User: The target is a DUF1488 family protein from an unclassified Caballeronia, possibly just one domain of it: MELPINQPPLRLTKRGVEFSVMRNNQSIACVMKIEALQQFFWLEPSAADQRILRCFLDGRARIFAVAERKTPICSDNSILLTAKDFRRH

The starting design is an 82-residue minibinder: SREEEKRRYYRRAFALIRRAQQDDAAYDELVRELRRVLREALRRGLLDAEGRFSLSQPPGPDAPSNFRFAGSSEEFLRELAQ

Modelled complex:
């Protein structure tokens, strides 16, 4: 079994799961709101911290894809991902 | 047996969830298939009202026996109504 060689710079805070994406050699700070994980990533209510981070990691490819699409629109030092960002219209 | 039937449906649904969590382009198609699988499991009496199969043992090393296949009660109803 391959282990995750890189520890992503994940941090669970009161704002949500804090992470970074790289764009054009630039690191952009992002925050993933817990309610987005609950609505679109099958996170149960009142989940423990370890479960929240595992849920984020399991969905990392999708979360990063959404964050990268949102980056030009925000144009700033940080990006907030909410449930609205994972809803398709 | 009933338990084996639950395990088969659980594994199928869980695999769809894992793929949906990782594939933004395929997410909608995978969730539609998941919804179809869950509707059939419900029709067969395999799911409870919280969207769990209530297995006696975990179906695999990374699959909790009490996994909730609907994200919330509202999402469970919405997904099954589609």
């Amino acid at each position: 079994m391959e282990l995750p060689i890189n520890q992503p710079p994940l941090r669970l805070t009161k704002r949500g799961v804090e992470f970074s994406v790289m764009r054009n050699n630039q690191s952009i700070a992002c925050v993933m709101k817990i309610e987005a994980l609950q609505q679109f990533f099958w996170l149960e209510p009142s989940a423990a911290d370890q479960r929240i981070l595992r849920c984020f990691l399991d969905g990392r490819a999708r979360i990063f894809a959404v964050a990268e699409r949102k980056t030009p629109i925000c144009s700033d030092n940080s990006i907030l991902l909410t449930a609205k960002d994972f809803r398709r219209h | 047996s009933r338990e084996e039937e639950k395990r088969r449906y659980y594994r199928r649904a869980f695999a769809l969830i894992r793929r949906a969590q990782q594939d933004d382009a395929a997410y909608d198609e995978l969730v539609r298939e998941l919804r179809r699988v869950l509707r059939e499991a419900l029709r067969r009496g395999l799911l409870d009202a919280e969207g769990r199969f209530s297995l006696s043992q975990p179906p695999g090393p990374d699959a909790p026996s009490n996994f909730r296949f609907a994200g919330s009660s509202e999402e469970f109803l919405r997904e099954l109504a589609q």

How does it sit on the target?

Reply: All structures and binding effects here are computational predictions, with no experimental measurements behind them. The binder gathers around the target's loop residue Trp42, touching it with Ile17, Ala20 and Gln21 from helix 1, Tyr27 and Leu34 from helix 2, and the loop residue Phe67. The binder's Gln21 and Phe69 add hydrogen bonds, while its Asp24 forms salt bridges with the target's Arg62, Arg69 and Arg88.

User: The binder's Glu50 lies in a loop, with no steady target contact. What's the likely effect of E50D?

Reply: Likely no real change. Aspartate keeps the charge and also makes no steady contact. The starting design remains the incumbent, the best so far.

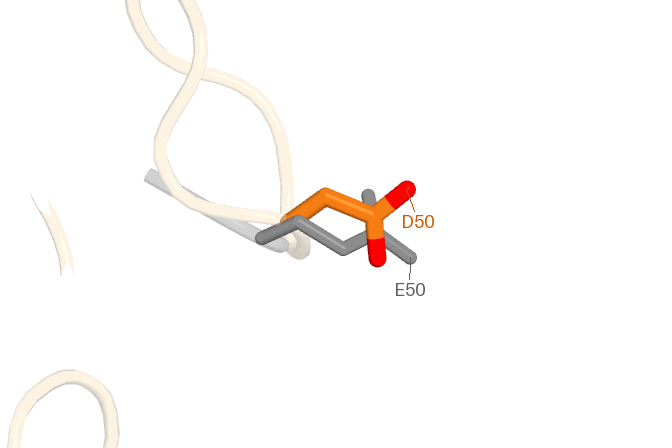
E50D has no target residue near enough to draw; close-ups show old side chains in gray, new ones in orange and target residues in blue. Each close-up shows one of several predicted models, with close polar atoms joined by dashes; a bond that most other predictions lack is treated as absent in the text.

User: The binder's Gln21 hydrogen-bonds to the backbone of target Phe41 and touches Phe41, Trp42 and Asp58. Is the Q21Y variant predicted to bind more strongly?

Reply: No, it appears to bind more weakly, and no reliable pose emerges. A rigid ring probably cannot reproduce the fit of glutamine's slender amide.

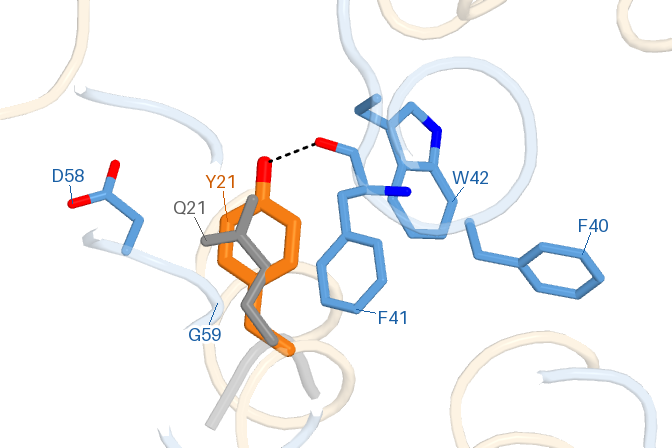
Q21Y with target Phe40, Phe41, Trp42, Asp58 and Gly59.

User: The binder's Ala20 rests on target Trp42, and its Asp28, in helix 2, on target Arg88. Is predicted binding lost with A20H and D28E?

Reply: Yes, it declines sharply, leaving the binder's placement uncertain. Histidine may crowd Trp42, but the two mutations are not separated.

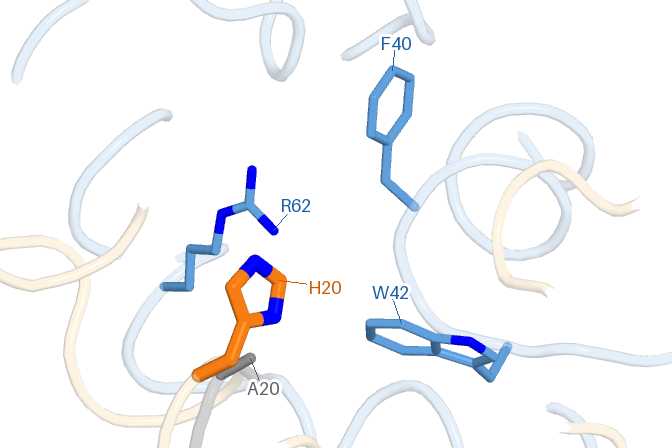
A20H with target Phe40, Trp42 and Arg62.

User: The binder's Ile17 also leans on target Trp42. Is complex formation favoured or disfavoured by I17V?

Reply: Favoured, in the prediction, so this variant becomes the incumbent. Valine keeps the contact with one carbon fewer. The tryptophan may settle more comfortably, though the contacts alone don't explain the gain.

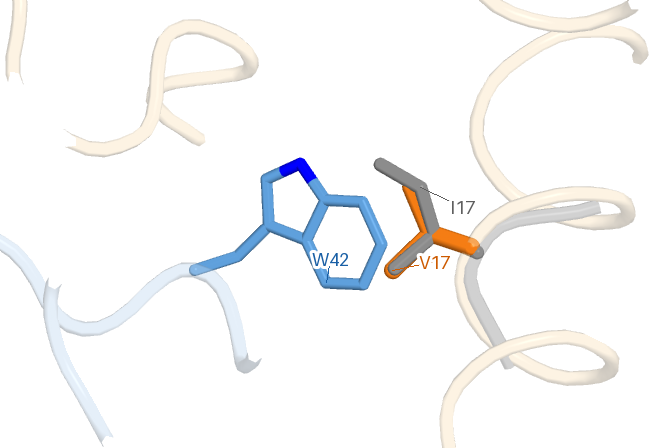
I17V beside target Trp42.

User: Would A20V, replacing the binder's methyl against target Trp42, make a stronger or a weaker candidate?

Reply: Much weaker, the prediction suggests. Val20 still touches Trp42, but the binder's Tyr27 and Val31 lose it, and Tyr27 also leaves target Phe40 for Arg88. The branched side chain seems to keep its neighbours off the tryptophan.

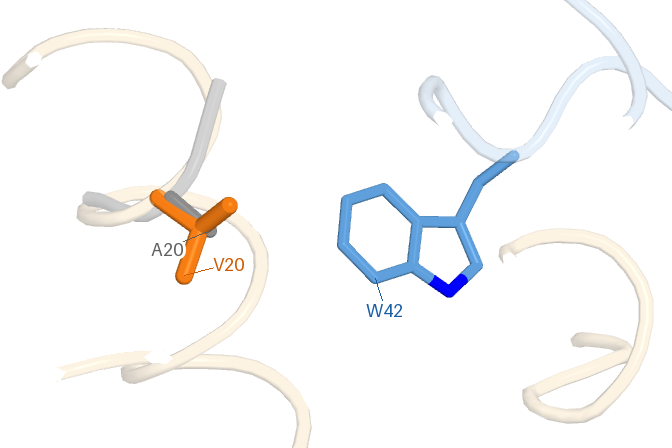
A20V beside target Trp42.

User: In the incumbent, Ala20 meets target Trp42 and Asp28 only grazes target Arg88. What's the likely effect of A20S with D28E?

Reply: Likely a loss in binding. Ser20 keeps the Trp42 contact and Glu28 rests against Arg88. A hydroxyl may suit this nonpolar spot poorly, but either mutation could be responsible.

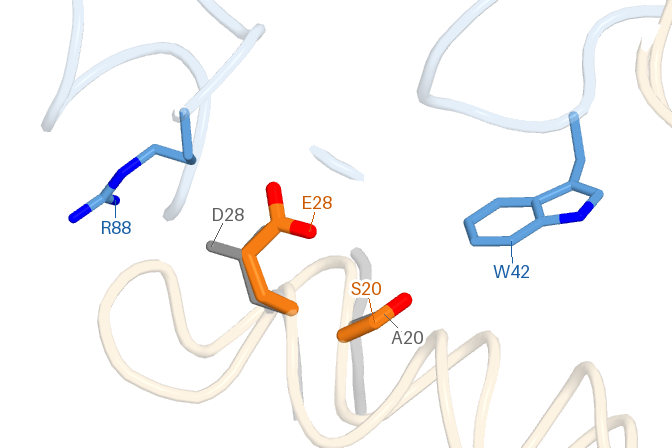
A20S and D28E with target Trp42 and Arg88.

User: The binder's Val17 touches target Trp42, and its loop residue Phe69 makes a backbone hydrogen bond to it. Is the V17L, F69P variant predicted to bind more strongly?

Reply: No, it appears to bind far more weakly. Both new residues touch Trp42, but the hydrogen bond disappears, the pose shifts, and the binder's Ala20 and Gln21 lose the tryptophan. Proline lacks a backbone NH and restricts the loop, a plausible cause, though leucine may contribute.

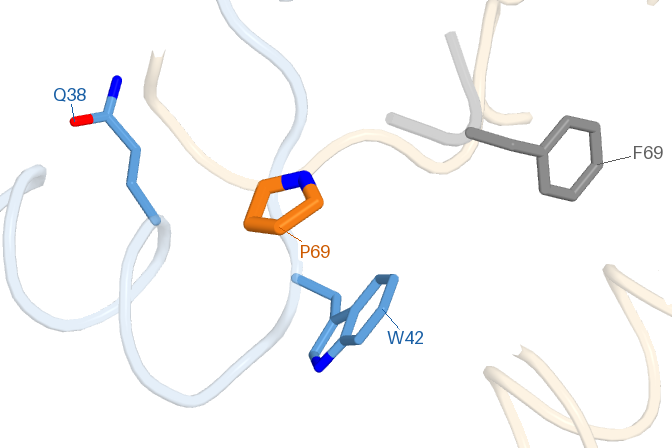
F69P with target Gln38 and Trp42, the old binder superimposed on the new pose.

User: The incumbent's Gln21 lies against target Trp42 and Asp58. Is predicted binding lost with Q21H?

Reply: Yes, it falls steeply. His21 meets target Phe41, Asp58 and Gly59 in a shifted pose, and the binder's Phe69 loses its hydrogen bond to Trp42. Again, a ring seems to fit badly here.

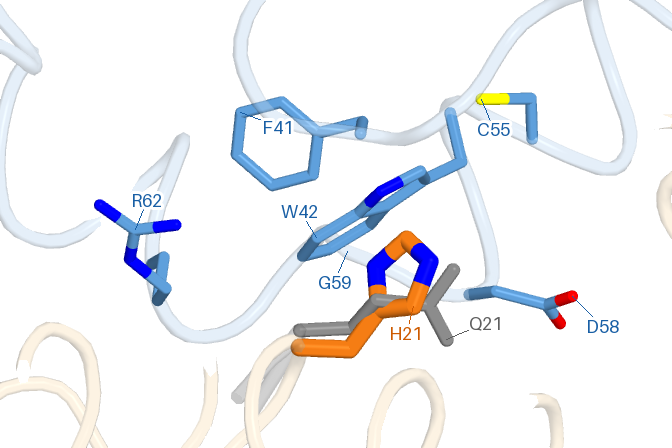
Q21H among target Phe41, Trp42, Cys55, Asp58, Gly59 and Arg62.

User: The binder's Arg18, in helix 1, brushes target Asp58, and its Phe67 sits on target Trp42. Do R18K and F67M favour or disfavour complex formation?

Reply: They are predicted to disfavour it. Lys18 gains a salt bridge with Asp58 and Met67 still touches Trp42, but the binder's Tyr27 loses target Phe40. Giving up an aromatic partner for the tryptophan may cost more than the bridge returns, though neither mutation is tested alone.

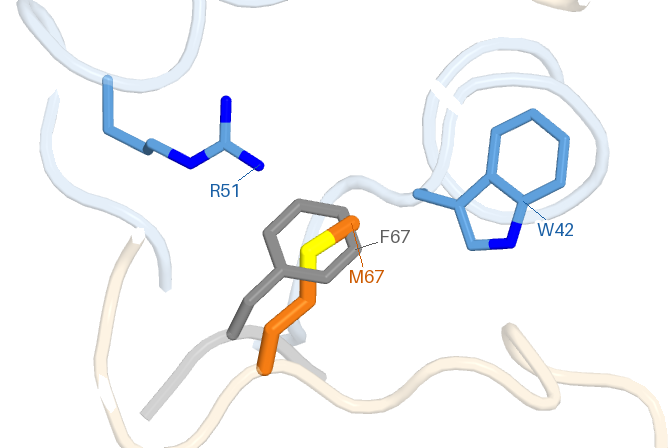
F67M with target Trp42 and Arg51.

User: The binder's Tyr27 contacts target Phe40, Trp42 and Arg62, while its loop residue Ser73 has no steady partner. Would Y27W with S73R be a stronger or a weaker candidate?

Reply: Far weaker, by prediction, with no dependable pose. The larger ring may overfill tyrosine's place, although the added arginine could also matter.

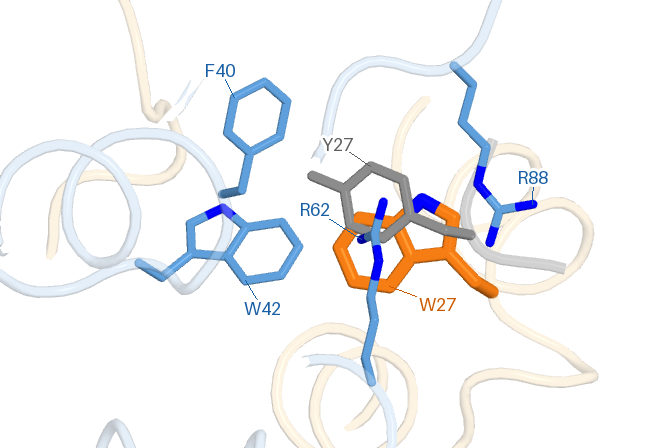
Y27W with target Phe40, Trp42, Arg62 and Arg88.

User: The binder's Ala20 touches target Trp42, and its loop residue Gln57 makes no lasting contact. What's the likely effect of A20P with Q57E?

Reply: Likely a gain in binding, and both enter the incumbent. Pro20 only skims target Asp58, and Glu57 has no steady partner. The binder's Gln21 leaves Trp42 and Asp58 and hydrogen-bonds to target Phe40 and Arg62. Proline may reshape the end of helix 1 to allow this, but the credit cannot be divided.

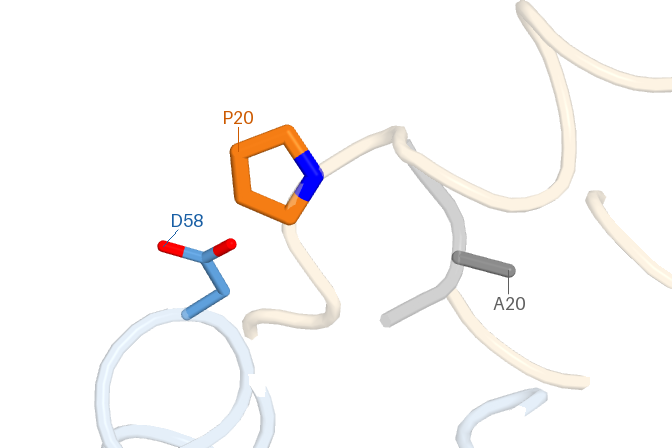
A20P near target Asp58, the old binder superimposed on the new pose.

User: Besides those bonds, the binder's Gln21 touches target Phe41, and its Asp28 now forms a salt bridge with target Arg88. Is the Q21E, D28N variant predicted to bind more strongly?

Reply: No, it appears much weaker. Glu21 pairs with target Arg60 but lies near the like-charged Glu2, and Asn28 hardly reaches Arg88. The binder's Asp24 also loses its bridges to target Arg62 and Arg69. Moving the negative charge probably disrupts this polar network.

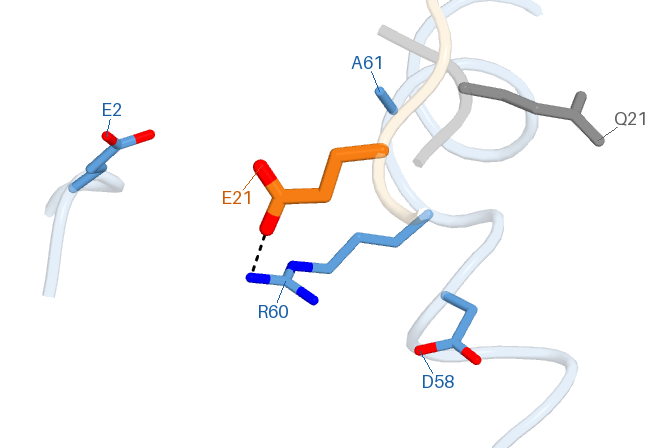
Q21E with target Glu2, Asp58, Arg60 and Ala61, the old binder superimposed on the new pose.

User: The incumbent's Val17 still touches target Trp42, and its Phe69 still hydrogen-bonds to it. Is predicted binding lost with V17L and F69P in this background?

Reply: Yes, it declines. Leu17 keeps its contact, but Pro69 merely brushes target Gln38, Gln39 and Trp42. The pose shifts and the binder's Gln21 loses hydrogen bonds to target Phe40 and Arg62. The Phe69 bond vanishes in both backgrounds, suggesting it helps position the binder, though leucine's share remains unknown.

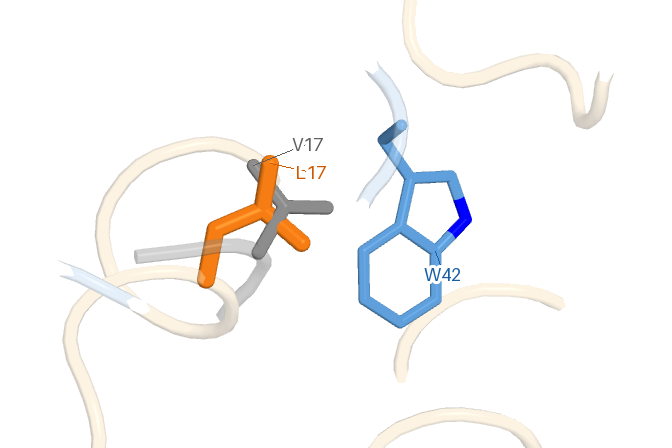
V17L beside target Trp42, the old binder superimposed on the new pose.

User: The binder's Gln22, in helix 1, lightly touches target Ala61 and Arg62, and its loop residue Ser72 grazes target Gln39. Is complex formation favoured or disfavoured by Q22L with S72V?

Reply: Neither; predicted formation is about the same, and the incumbent stays. Leu22 keeps the faint contacts and Val72 has no steady one. Both positions seem peripheral in this pose.

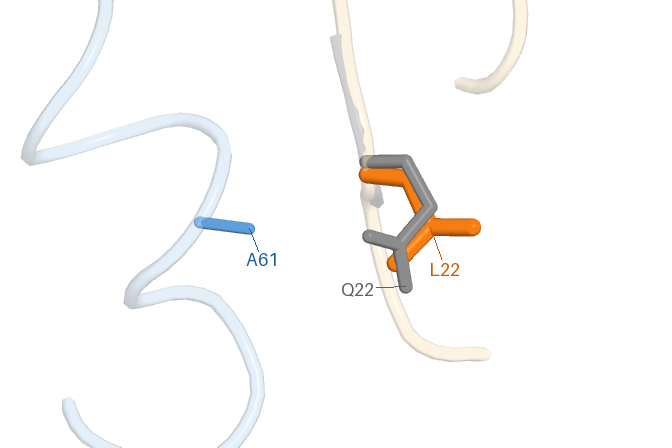
Q22L near target Ala61.

User: The binder's Arg18 sits near the like-charged target Arg51, and its Asp28 pairs with target Arg88. Would R18A with D28A be a stronger or a weaker candidate?

Reply: Much weaker, it seems, and the model finds no convincing pose. Any relief from repulsion may be outweighed by losing the salt bridge, though both alanines also change the binder's own surface.

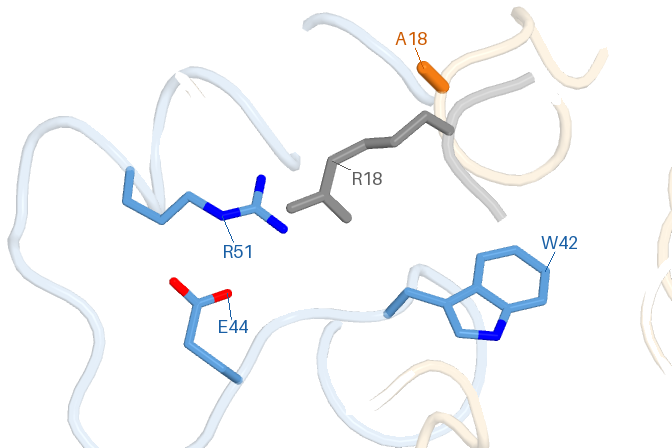
R18A with target Trp42, Glu44 and Arg51.

User: The binder's Pro20 skims target Asp58, and its Asp24, in helix 2, bridges to target Arg62, Arg69 and Arg88. What's the likely effect of P20A with D24E?

Reply: Likely a gain in binding, making this the incumbent. Ala20 returns to Trp42 and makes a backbone hydrogen bond to Arg62, while Glu24 lies against Arg62 and bridges to Arg69. The binder's Gln21 regains Trp42 and its bond to Phe41, and Arg18 pairs with Asp58. Glutamate's extra reach may suit this restored arrangement, but the mutations are not separated.

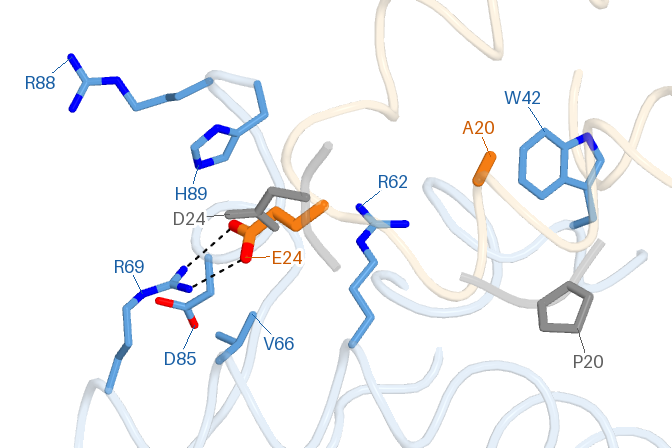
D24E and P20A with target Trp42, Arg62, Val66, Arg69, Asp85, Arg88 and His89.

User: The binder's Gln21 touches target Phe41 and Trp42 and bonds to the Phe41 backbone, while its Phe69 bonds to Trp42. Is the Q21D, F69N variant predicted to bind more strongly?

Reply: No, it appears far weaker, with no trustworthy pose. Aspartate is shorter, lacks glutamine's side-chain donor and may repel target Asp58, while asparagine could unsettle the loop. Either might be the cause.

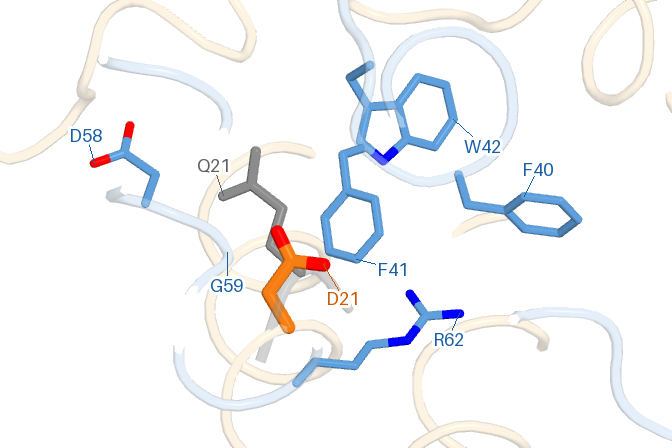
Q21D with target Phe40, Phe41, Trp42, Asp58, Gly59 and Arg62.

User: Which design is best overall?

Reply: The incumbent carrying I17V, D24E and Q57E, with Ala20 restored: SREEEKRRYYRRAFALVRRAQQDEAAYDELVRELRRVLREALRRGLLDAEGRFSLSEPPGPDAPSNFRFAGSSEEFLRELAQ

It is predicted to bind far better than the starting design, and its interface is modelled with confidence.

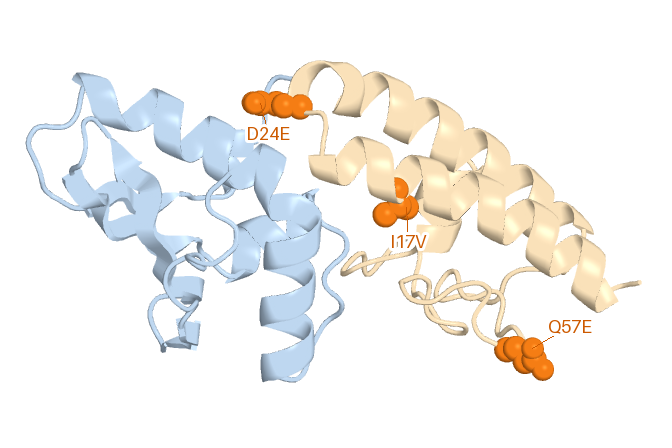
The final complex, with the target pale blue, the binder pale orange and side chains that differ from the start as orange spheres.

User: What does this target want from a binder?

Reply: The predictions favour a close, mostly nonpolar pocket for target Trp42, built from the binder's Val17, Ala20, Tyr27, Val31, Leu34 and Phe67. Valine beats isoleucine at 17. Alanine suits 20, where valine fares badly, although proline works with Q57E in a rearranged interface.

They also favour glutamine at binder position 21, bonding to the target's Phe41 backbone, and keeping Phe69 with its backbone bond to Trp42. Around the pocket, the preferred design matches charges: the binder's Arg18 meets target Asp58, and its Glu24 meets target Arg69.

The predictions argue against rings or acids at 21 and extra bulk against the tryptophan. Proline at 69 and removing the charge at 28 also look risky, though that evidence, like the case against acids at 21, comes only from paired mutations.